The target is a response regulator from Gammaproteobacteria.

Target sequence: MLKIVYIEDSRRPERNTDFKKIIKELAFDGTFEFCDSTEVNVISSIQADGVICHSGMDGYNVIKHFAKKYRWPLLAYSGSVETTPYLRPTGTQGRMFTVDSKYFEDVLPDFLKRCEDFRSDCS

Starting nanobody, numbered sequentially along its chain: QWQLVESGGGLVQAGGSLRLSCTASGFNIINFNMGWYRQTAGNEREWVAFIWFVGIANYADSVKGRFTISRDNAKNTVYLQMNSLKPEDTAVYYCAAREIGSSPLSWGQGTPVTVSS

Co-folded model of the target and the binder:
């Protein structure tokens, strides 16, 4: 059963509300948890099978650091990426993806499937 | 004028099977997320199954393992294969479509399914 953590961008409360609704309404075999802090001691304590955040948020570099360290699958959405409706791989670990915020809901099932695949790869 | 037209509903005995079809006209489903909902008298529509434009399918717990949603983009059609039907599955089944990057669902007219014991 997947555990996915959505890290809120405190500067975008309307988007947090909209994306939380999308996440809560999605049926999948797992749980979503919401995190409203990017303090190092909070982020470093996260236990997750996947992490979601806004790439333009304050604290994104902290999130990326721990995503690399703990090998979290990471979905980073932004309004400044290419406008295709697909997850775009980024970074060197094959676990980080970007998407335009417009297509967040449409790619979320793909990201979750990848999180399942990464977790079952028990290496 | 775009439309969603459901077909394949009817009366079936418990334990039986039906295959529902939903054909779109006026638009191509390739960039749409597609789904099935059902409704009984006096209740709100209940989500049944959804197939995302990338081909990933999700199901309500009450139908997992019994129902299969699929899409055929070449025929502009979405199917719901319903196996091991129960009287509780009796409802009007609605096809639904949502374009990627857009929020409102659009609905078909519905096709009634009755499962007798």

All structures and changes in binding described here are computed predictions, not measurements.

## Mutant 1: W52M

Against this target, W52M is predicted to be strongly unfavorable. In the starting nanobody, W52 of CDR2 lies against the target's L26, E105, D106 and P109; with methionine, the model finds no reliable binding arrangement. A thin, flexible chain probably cannot replace the broad face of the indole ring. The starting sequence remains the working design.

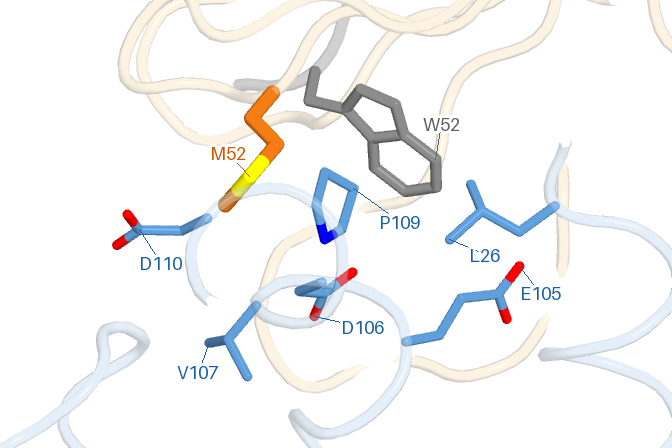
W52M near target L26, E105, D106 and P109, with the old side chain gray, the new one orange and target residues blue. Here and below, any dashes link polar atoms that lie close in one sampled model; only those that persist from model to model count as bonds in the text.

## Mutant 2: N58K and P104E

Assessed for binding, the N58K/P104E mutant is predicted to hold the target more strongly than the working design does. In CDR2, N58 only grazes target L26 and A27, whereas the longer lysine rests on A27 and hydrogen-bonds to its backbone. CDR3 position 104 makes no lasting contact before or after.

Elsewhere, the binder's R98 takes over from W52 in packing against target E105 and adds a salt bridge to D106. Lysine is the likelier source of the gain, although this pair does not isolate it. Both substitutions enter the working design.

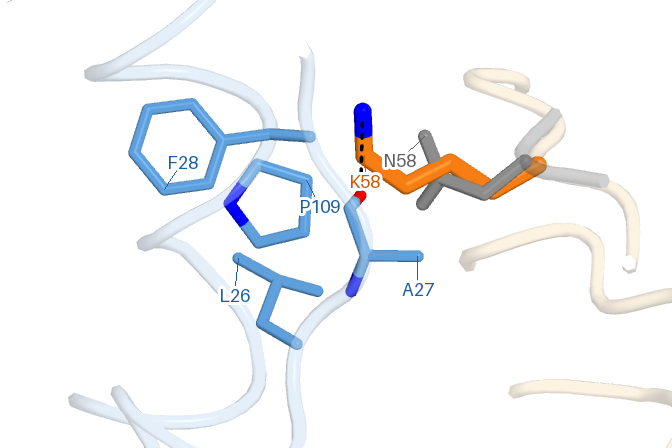
N58K beside target L26, A27, F28 and P109.

## Mutant 3: W52P

The predicted consequence of W52P is that binding worsens sharply. The tryptophan covers target L26, D106 and P109, while the proline mutant cannot be placed with confidence. Proline offers much less surface and restricts the backbone, so it may both vacate this patch and distort CDR2. W52 stays.

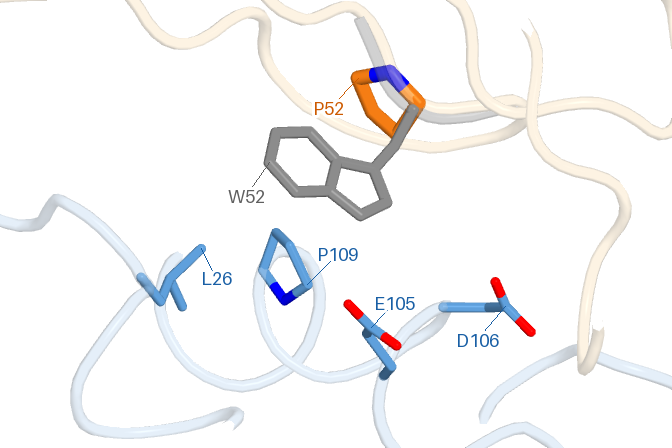
W52P laid onto the earlier design's pose, with target L26, E105, D106 and P109.

## Mutant 4: V54T and K58R

Together, V54T and K58R are flagged for a predicted loss of affinity. In CDR2, V54 leans on target Y86, a contact that the similarly sized but more polar threonine does not sustain. R58 keeps the hydrogen bond to the target's A27 backbone but packs against F28 instead, and the binder's R98 loses its salt bridge to target D106. Either substitution could be responsible, and neither is kept.

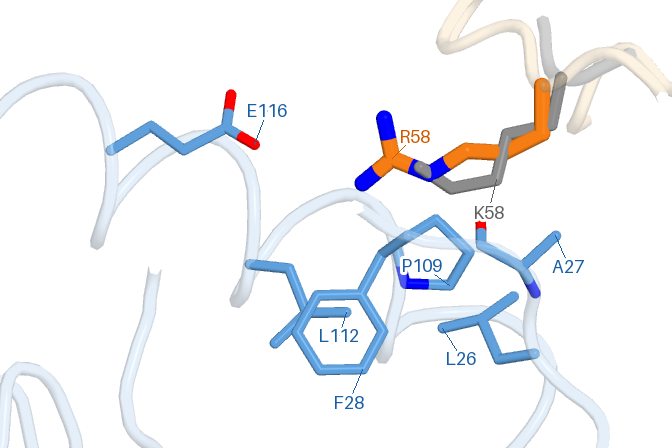
K58R among target L26, A27, F28 and P109.

## Mutant 5: G101D

For modelled binding, G101D is highly detrimental. G101 in CDR3 hydrogen-bonds through its backbone to target D106, and the aspartate mutant yields no credible complex. Glycine allows close approach and backbone angles that other residues adopt poorly, so an added side chain may disrupt this bond. Repulsion from the target's carboxylate could add to the cost. The glycine is retained.

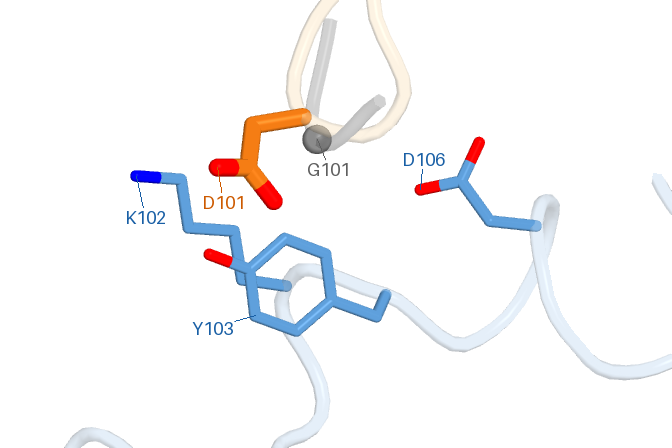
G101D superimposed on the earlier pose, near target K102, Y103 and D106.

## Mutant 6: N33S and F53N

One would expect the N33S/F53N mutant to bind far more weakly than the working design. N33 in CDR1 hydrogen-bonds to target D106, and F53 in CDR2 sits against target P85, Y86 and D106. The mutant has no dependable binding mode. Serine may be too short for the bond, and asparagine lacks a ring to lay against proline and tyrosine, but these effects cannot be separated. Both substitutions are dropped.

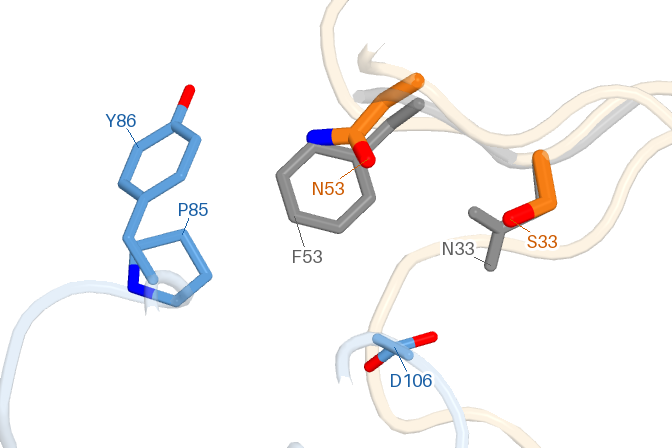
F53N and N33S laid onto the earlier pose, with target P85, Y86 and D106.

## Mutant 7: W52F

The prediction for W52F against the target is unfavorable. Phenylalanine preserves the packing with target L26 and P109 but gives up that with D106. The penalty is milder than with methionine or proline, which suggests that an aromatic face does much of the work and that the larger indole supplies useful reach. The working design keeps tryptophan.

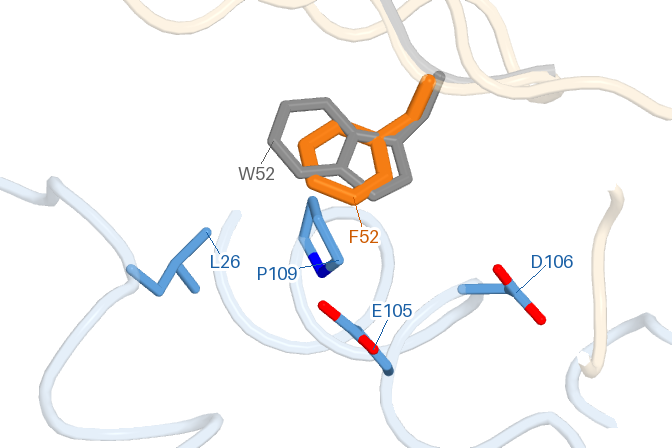
W52F beside target L26, E105, D106 and P109.

## Mutant 8: I100N and G101R

When I100N and G101R are assessed together, computed binding is much weaker than the working design's. In CDR3, I100 nestles against target P85, Y103 and D106, next to the backbone bond from the binder's G101. No convincing complex emerges for the mutant. Lost nonpolar surface, crowding by arginine, or both could explain this, and a positive charge near target D106 does not rescue the pair. Neither is adopted.

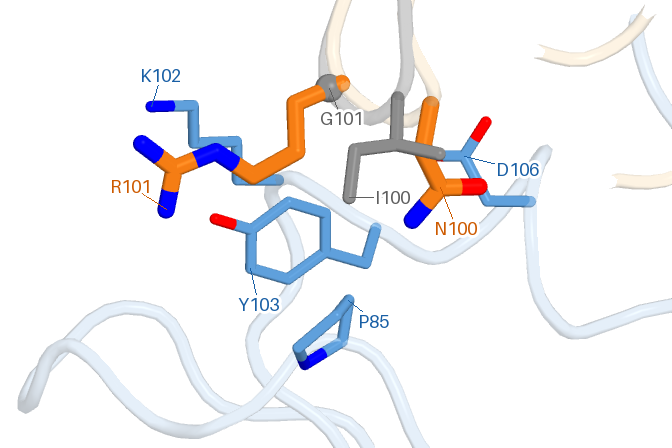
G101R and I100N overlaid on the earlier pose, with target P85, K102, Y103 and D106.

## Mutant 9: G101T

With G101T, modelled binding worsens greatly. Where glycine brings the binder's backbone up to target D106, threonine leaves the nanobody without a well-defined placement. Because threonine is uncharged, bulk or backbone geometry seems a better common explanation for this result and G101D than charge repulsion. G101 stays.

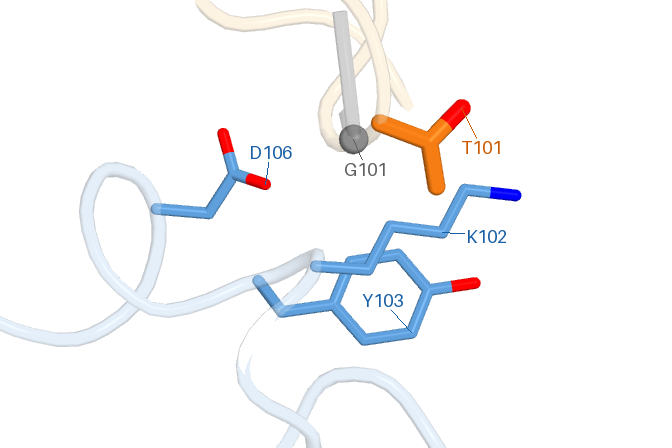
G101T laid onto the earlier pose, near target K102, Y103 and D106.

## Mutant 10: R98N

R98N carries a flag for a large predicted affinity loss. From CDR3, R98 lies along target E105 and forms salt bridges with E105 and D106; the asparagine mutant cannot be reliably positioned. Short and neutral, asparagine presumably lacks both the reach and the charge to engage this acidic stretch of helix. Arginine is kept.

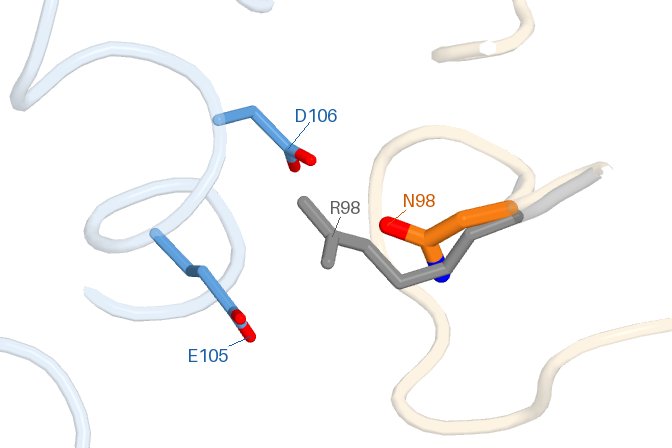
R98N superimposed on the earlier pose, facing target E105 and D106.

## Mutant 11: K58W and I100Y

For binding to the target, K58W with I100Y is predicted to be severely detrimental. The pair replaces the lysine bonded to the target's A27 backbone and the isoleucine fitted against target P85, Y103 and D106, and no trustworthy arrangement results. A large ring might crowd either site, so the loss cannot be assigned to one. The working design is unchanged.

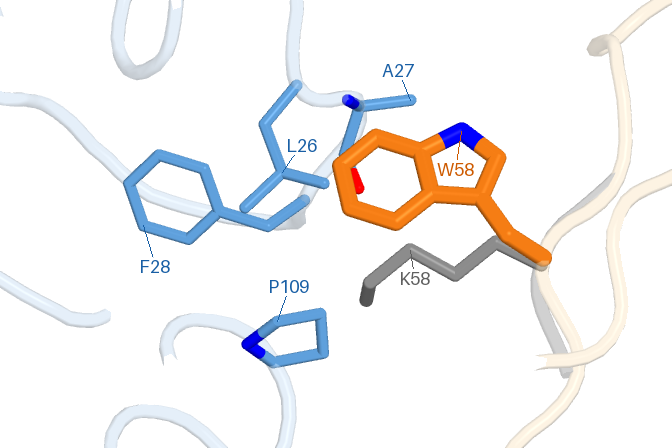
K58W overlaid on the earlier pose, with target L26, A27, F28 and P109.

## Mutant 12: R98Y and G101N

Compared with the working design, the R98Y/G101N mutant is expected to bind much less tightly. The original residues supply salt bridges to target E105 and D106 and a backbone bond to D106; without them, the model settles on no clear complex. Tyrosine has no positive charge and asparagine adds bulk in place of glycine, so both may contribute, as single substitutions at these positions suggest. Neither is carried forward.

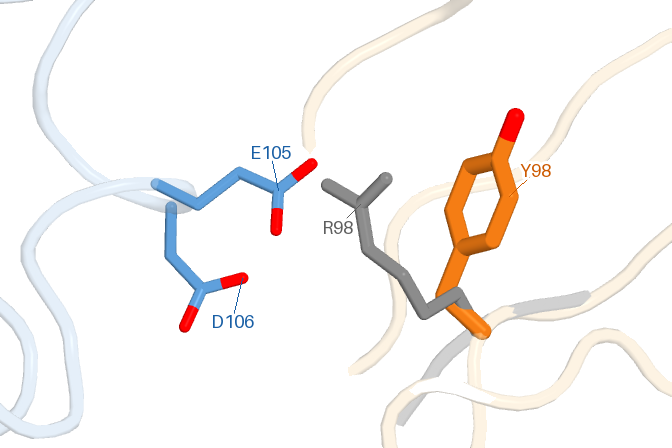
R98Y laid onto the earlier pose, facing target E105 and D106.

## Mutant 13: K58T and S103K

Against the target, K58T with S103K is computed to be favorable. Threonine gives up the lysine's hydrogen bond and only brushes target L26 and A27. In CDR3, S103 has no persistent contact, and K103 just reaches target D18. The binder's W52 regains its packing against target E105, while R98 loses that packing and its salt bridge to D106.

These contacts do not readily explain the gain, although loose attraction between the new lysine and target D18 is possible. Both substitutions join the working design.

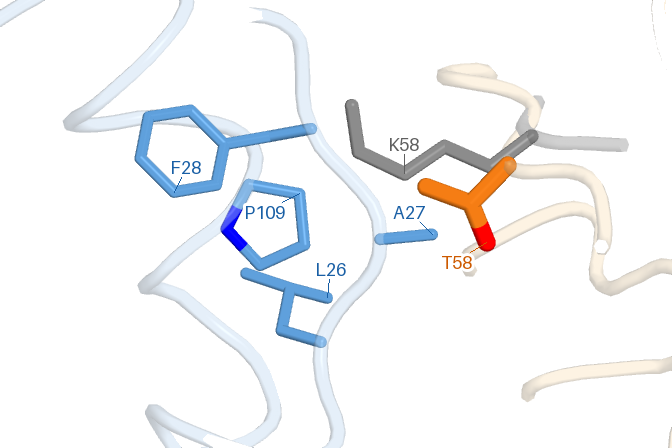
K58T beside target L26, A27, F28 and P109.

## Mutant 14: W52V and F53I

On assessment, the W52V/F53I mutant is predicted to bind far less strongly than the working design. Its parent's adjacent CDR2 rings span target L26, P85, Y86, E105, D106 and P109, whereas the mutant finds no assured fit. Valine and isoleucine are still nonpolar, so hydrophobicity alone appears insufficient for this pair of positions. The effect of F53I is not isolated, and both rings stay.

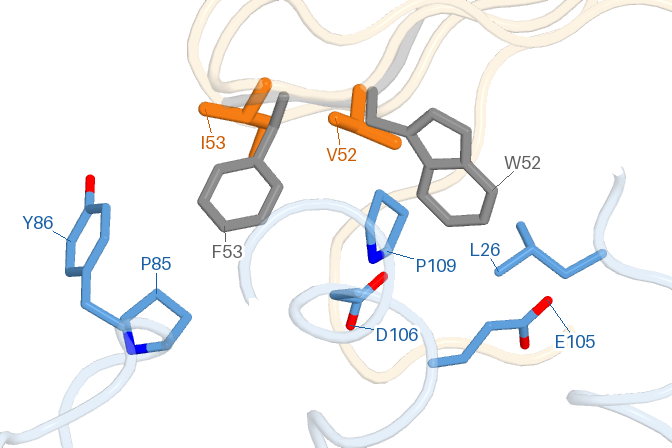
W52V and F53I overlaid on the earlier pose, with target L26, P85, Y86, E105, D106 and P109.

## Mutant 15: I100Y

The consequence of I100Y alone is a steep fall in predicted binding. In the working design, I100 rests against target P85 and D106; with tyrosine, the binding geometry becomes uncertain. The site probably suits a compact nonpolar group better than a long, rigid ring. This substitution could by itself account for mutant 11, leaving the effect of K58W unresolved. Isoleucine remains.

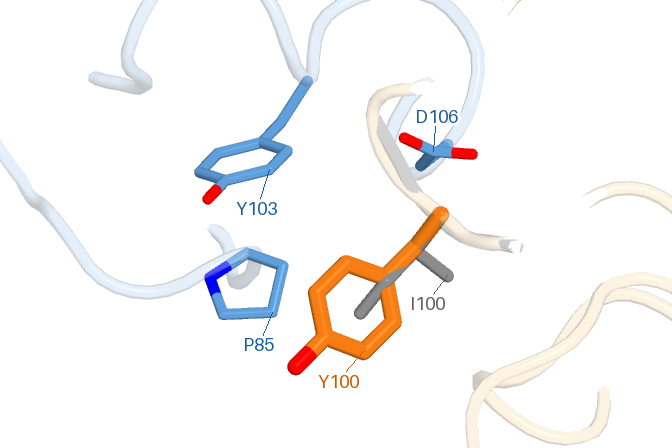
I100Y near target P85, Y103 and D106.

## Mutant 16: W52N

W52N is flagged for a major loss of computed affinity. The indole contacts target L26, E105, D106 and P109, and the asparagine mutant gives no secure placement. Although an amide can hydrogen-bond to acidic residues, it probably cannot cover the neighboring leucine and proline, consistent with a need for aromatic surface here. The substitution is set aside.

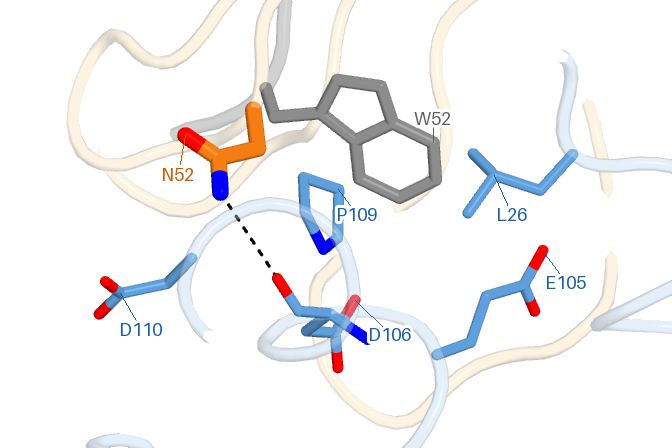
W52N among target L26, E105, D106, P109 and D110.

## Mutant 17: T58K

For predicted binding, T58K is beneficial. Threonine's glancing contact with target L26 and A27 gives way to packing against A27 and a hydrogen bond to its backbone, presumably thanks to lysine's longer reach. The binder's R98 again lies along target E105 and pairs with D106, while W52 trades packing against E105 for a hydrogen bond to that residue's backbone.

Lysine returns to the working design, its advantage over threonine now isolated. The sequence differs from mutant 2 only by S103K and ranks above it, implying that S103K also helps.

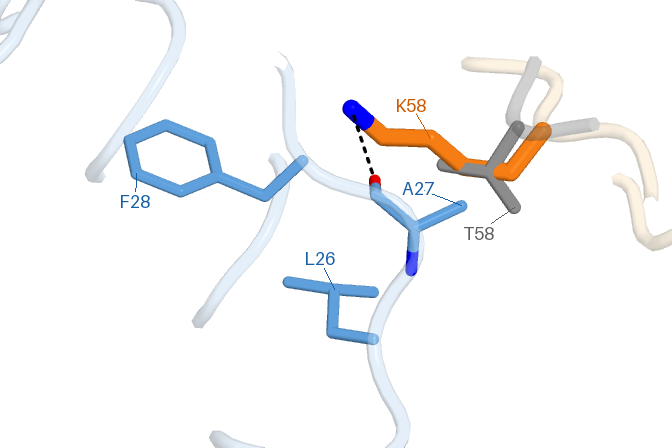
T58K beside target L26, A27 and F28.

## Mutant 18: I30S and K58L

One would expect the I30S/K58L mutant to bind more weakly than the working design. CDR1 position 30 makes no sustained contact with the target in either form. L58 settles against target L26, but its side chain cannot donate lysine's hydrogen bond to A27. That is a plausible cause, though an indirect effect of I30S is not excluded. Neither substitution is kept.

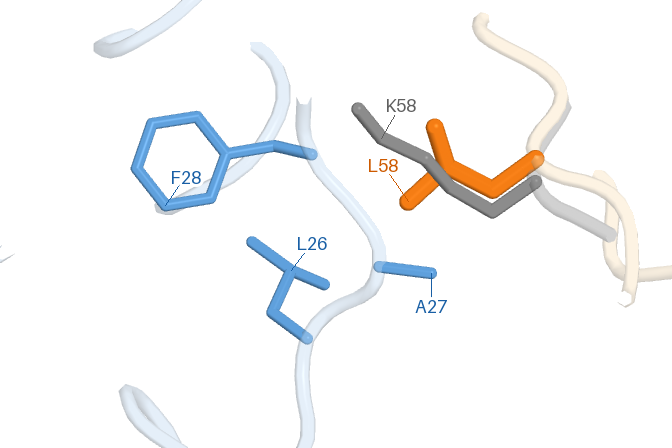
K58L beside target L26, A27 and F28.

## What the target wants from a binder

The best design overall is mutant 17, which carries N58K, S103K and P104E. It is predicted to bind far better than the starting nanobody, with moderate confidence in the modelled interface.

Final sequence: QWQLVESGGGLVQAGGSLRLSCTASGFNIINFNMGWYRQTAGNEREWVAFIWFVGIAKYADSVKGRFTISRDNAKNTVYLQMNSLKPEDTAVYYCAAREIGSKELSWGQGTPVTVSS

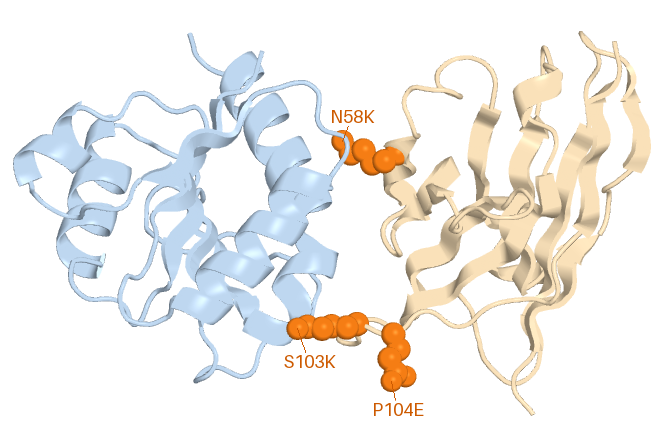
The final complex, with the target pale blue, the binder pale orange and side chains that differ from the start as orange spheres.

The predictions favor a binder that surrounds the target's D106 with polar partners and covers the nonpolar surface nearby. On the binder, that means a long, positive arginine at 98, glycine at 101 for its backbone bond, a broad tryptophan at 52 and a compact, nonpolar isoleucine at 100. The binder's hydrogen-bonding N33, aromatic F53 and small, nonpolar V54 also appear useful, though they are changed only alongside other residues. Its framework W47, against target A27, and its I56, against target P109, D110 and K113, contribute packing but are untested.

Lysine is favored at binder position 58, where it reaches the target's A27 backbone, and at binder position 103, for less evident reasons; the separate value of P104E is unknown. The predictions argue against shrinking the binder's ring at 52, removing the charge at 98, placing a bulky ring at 100 or adding a side chain at 101.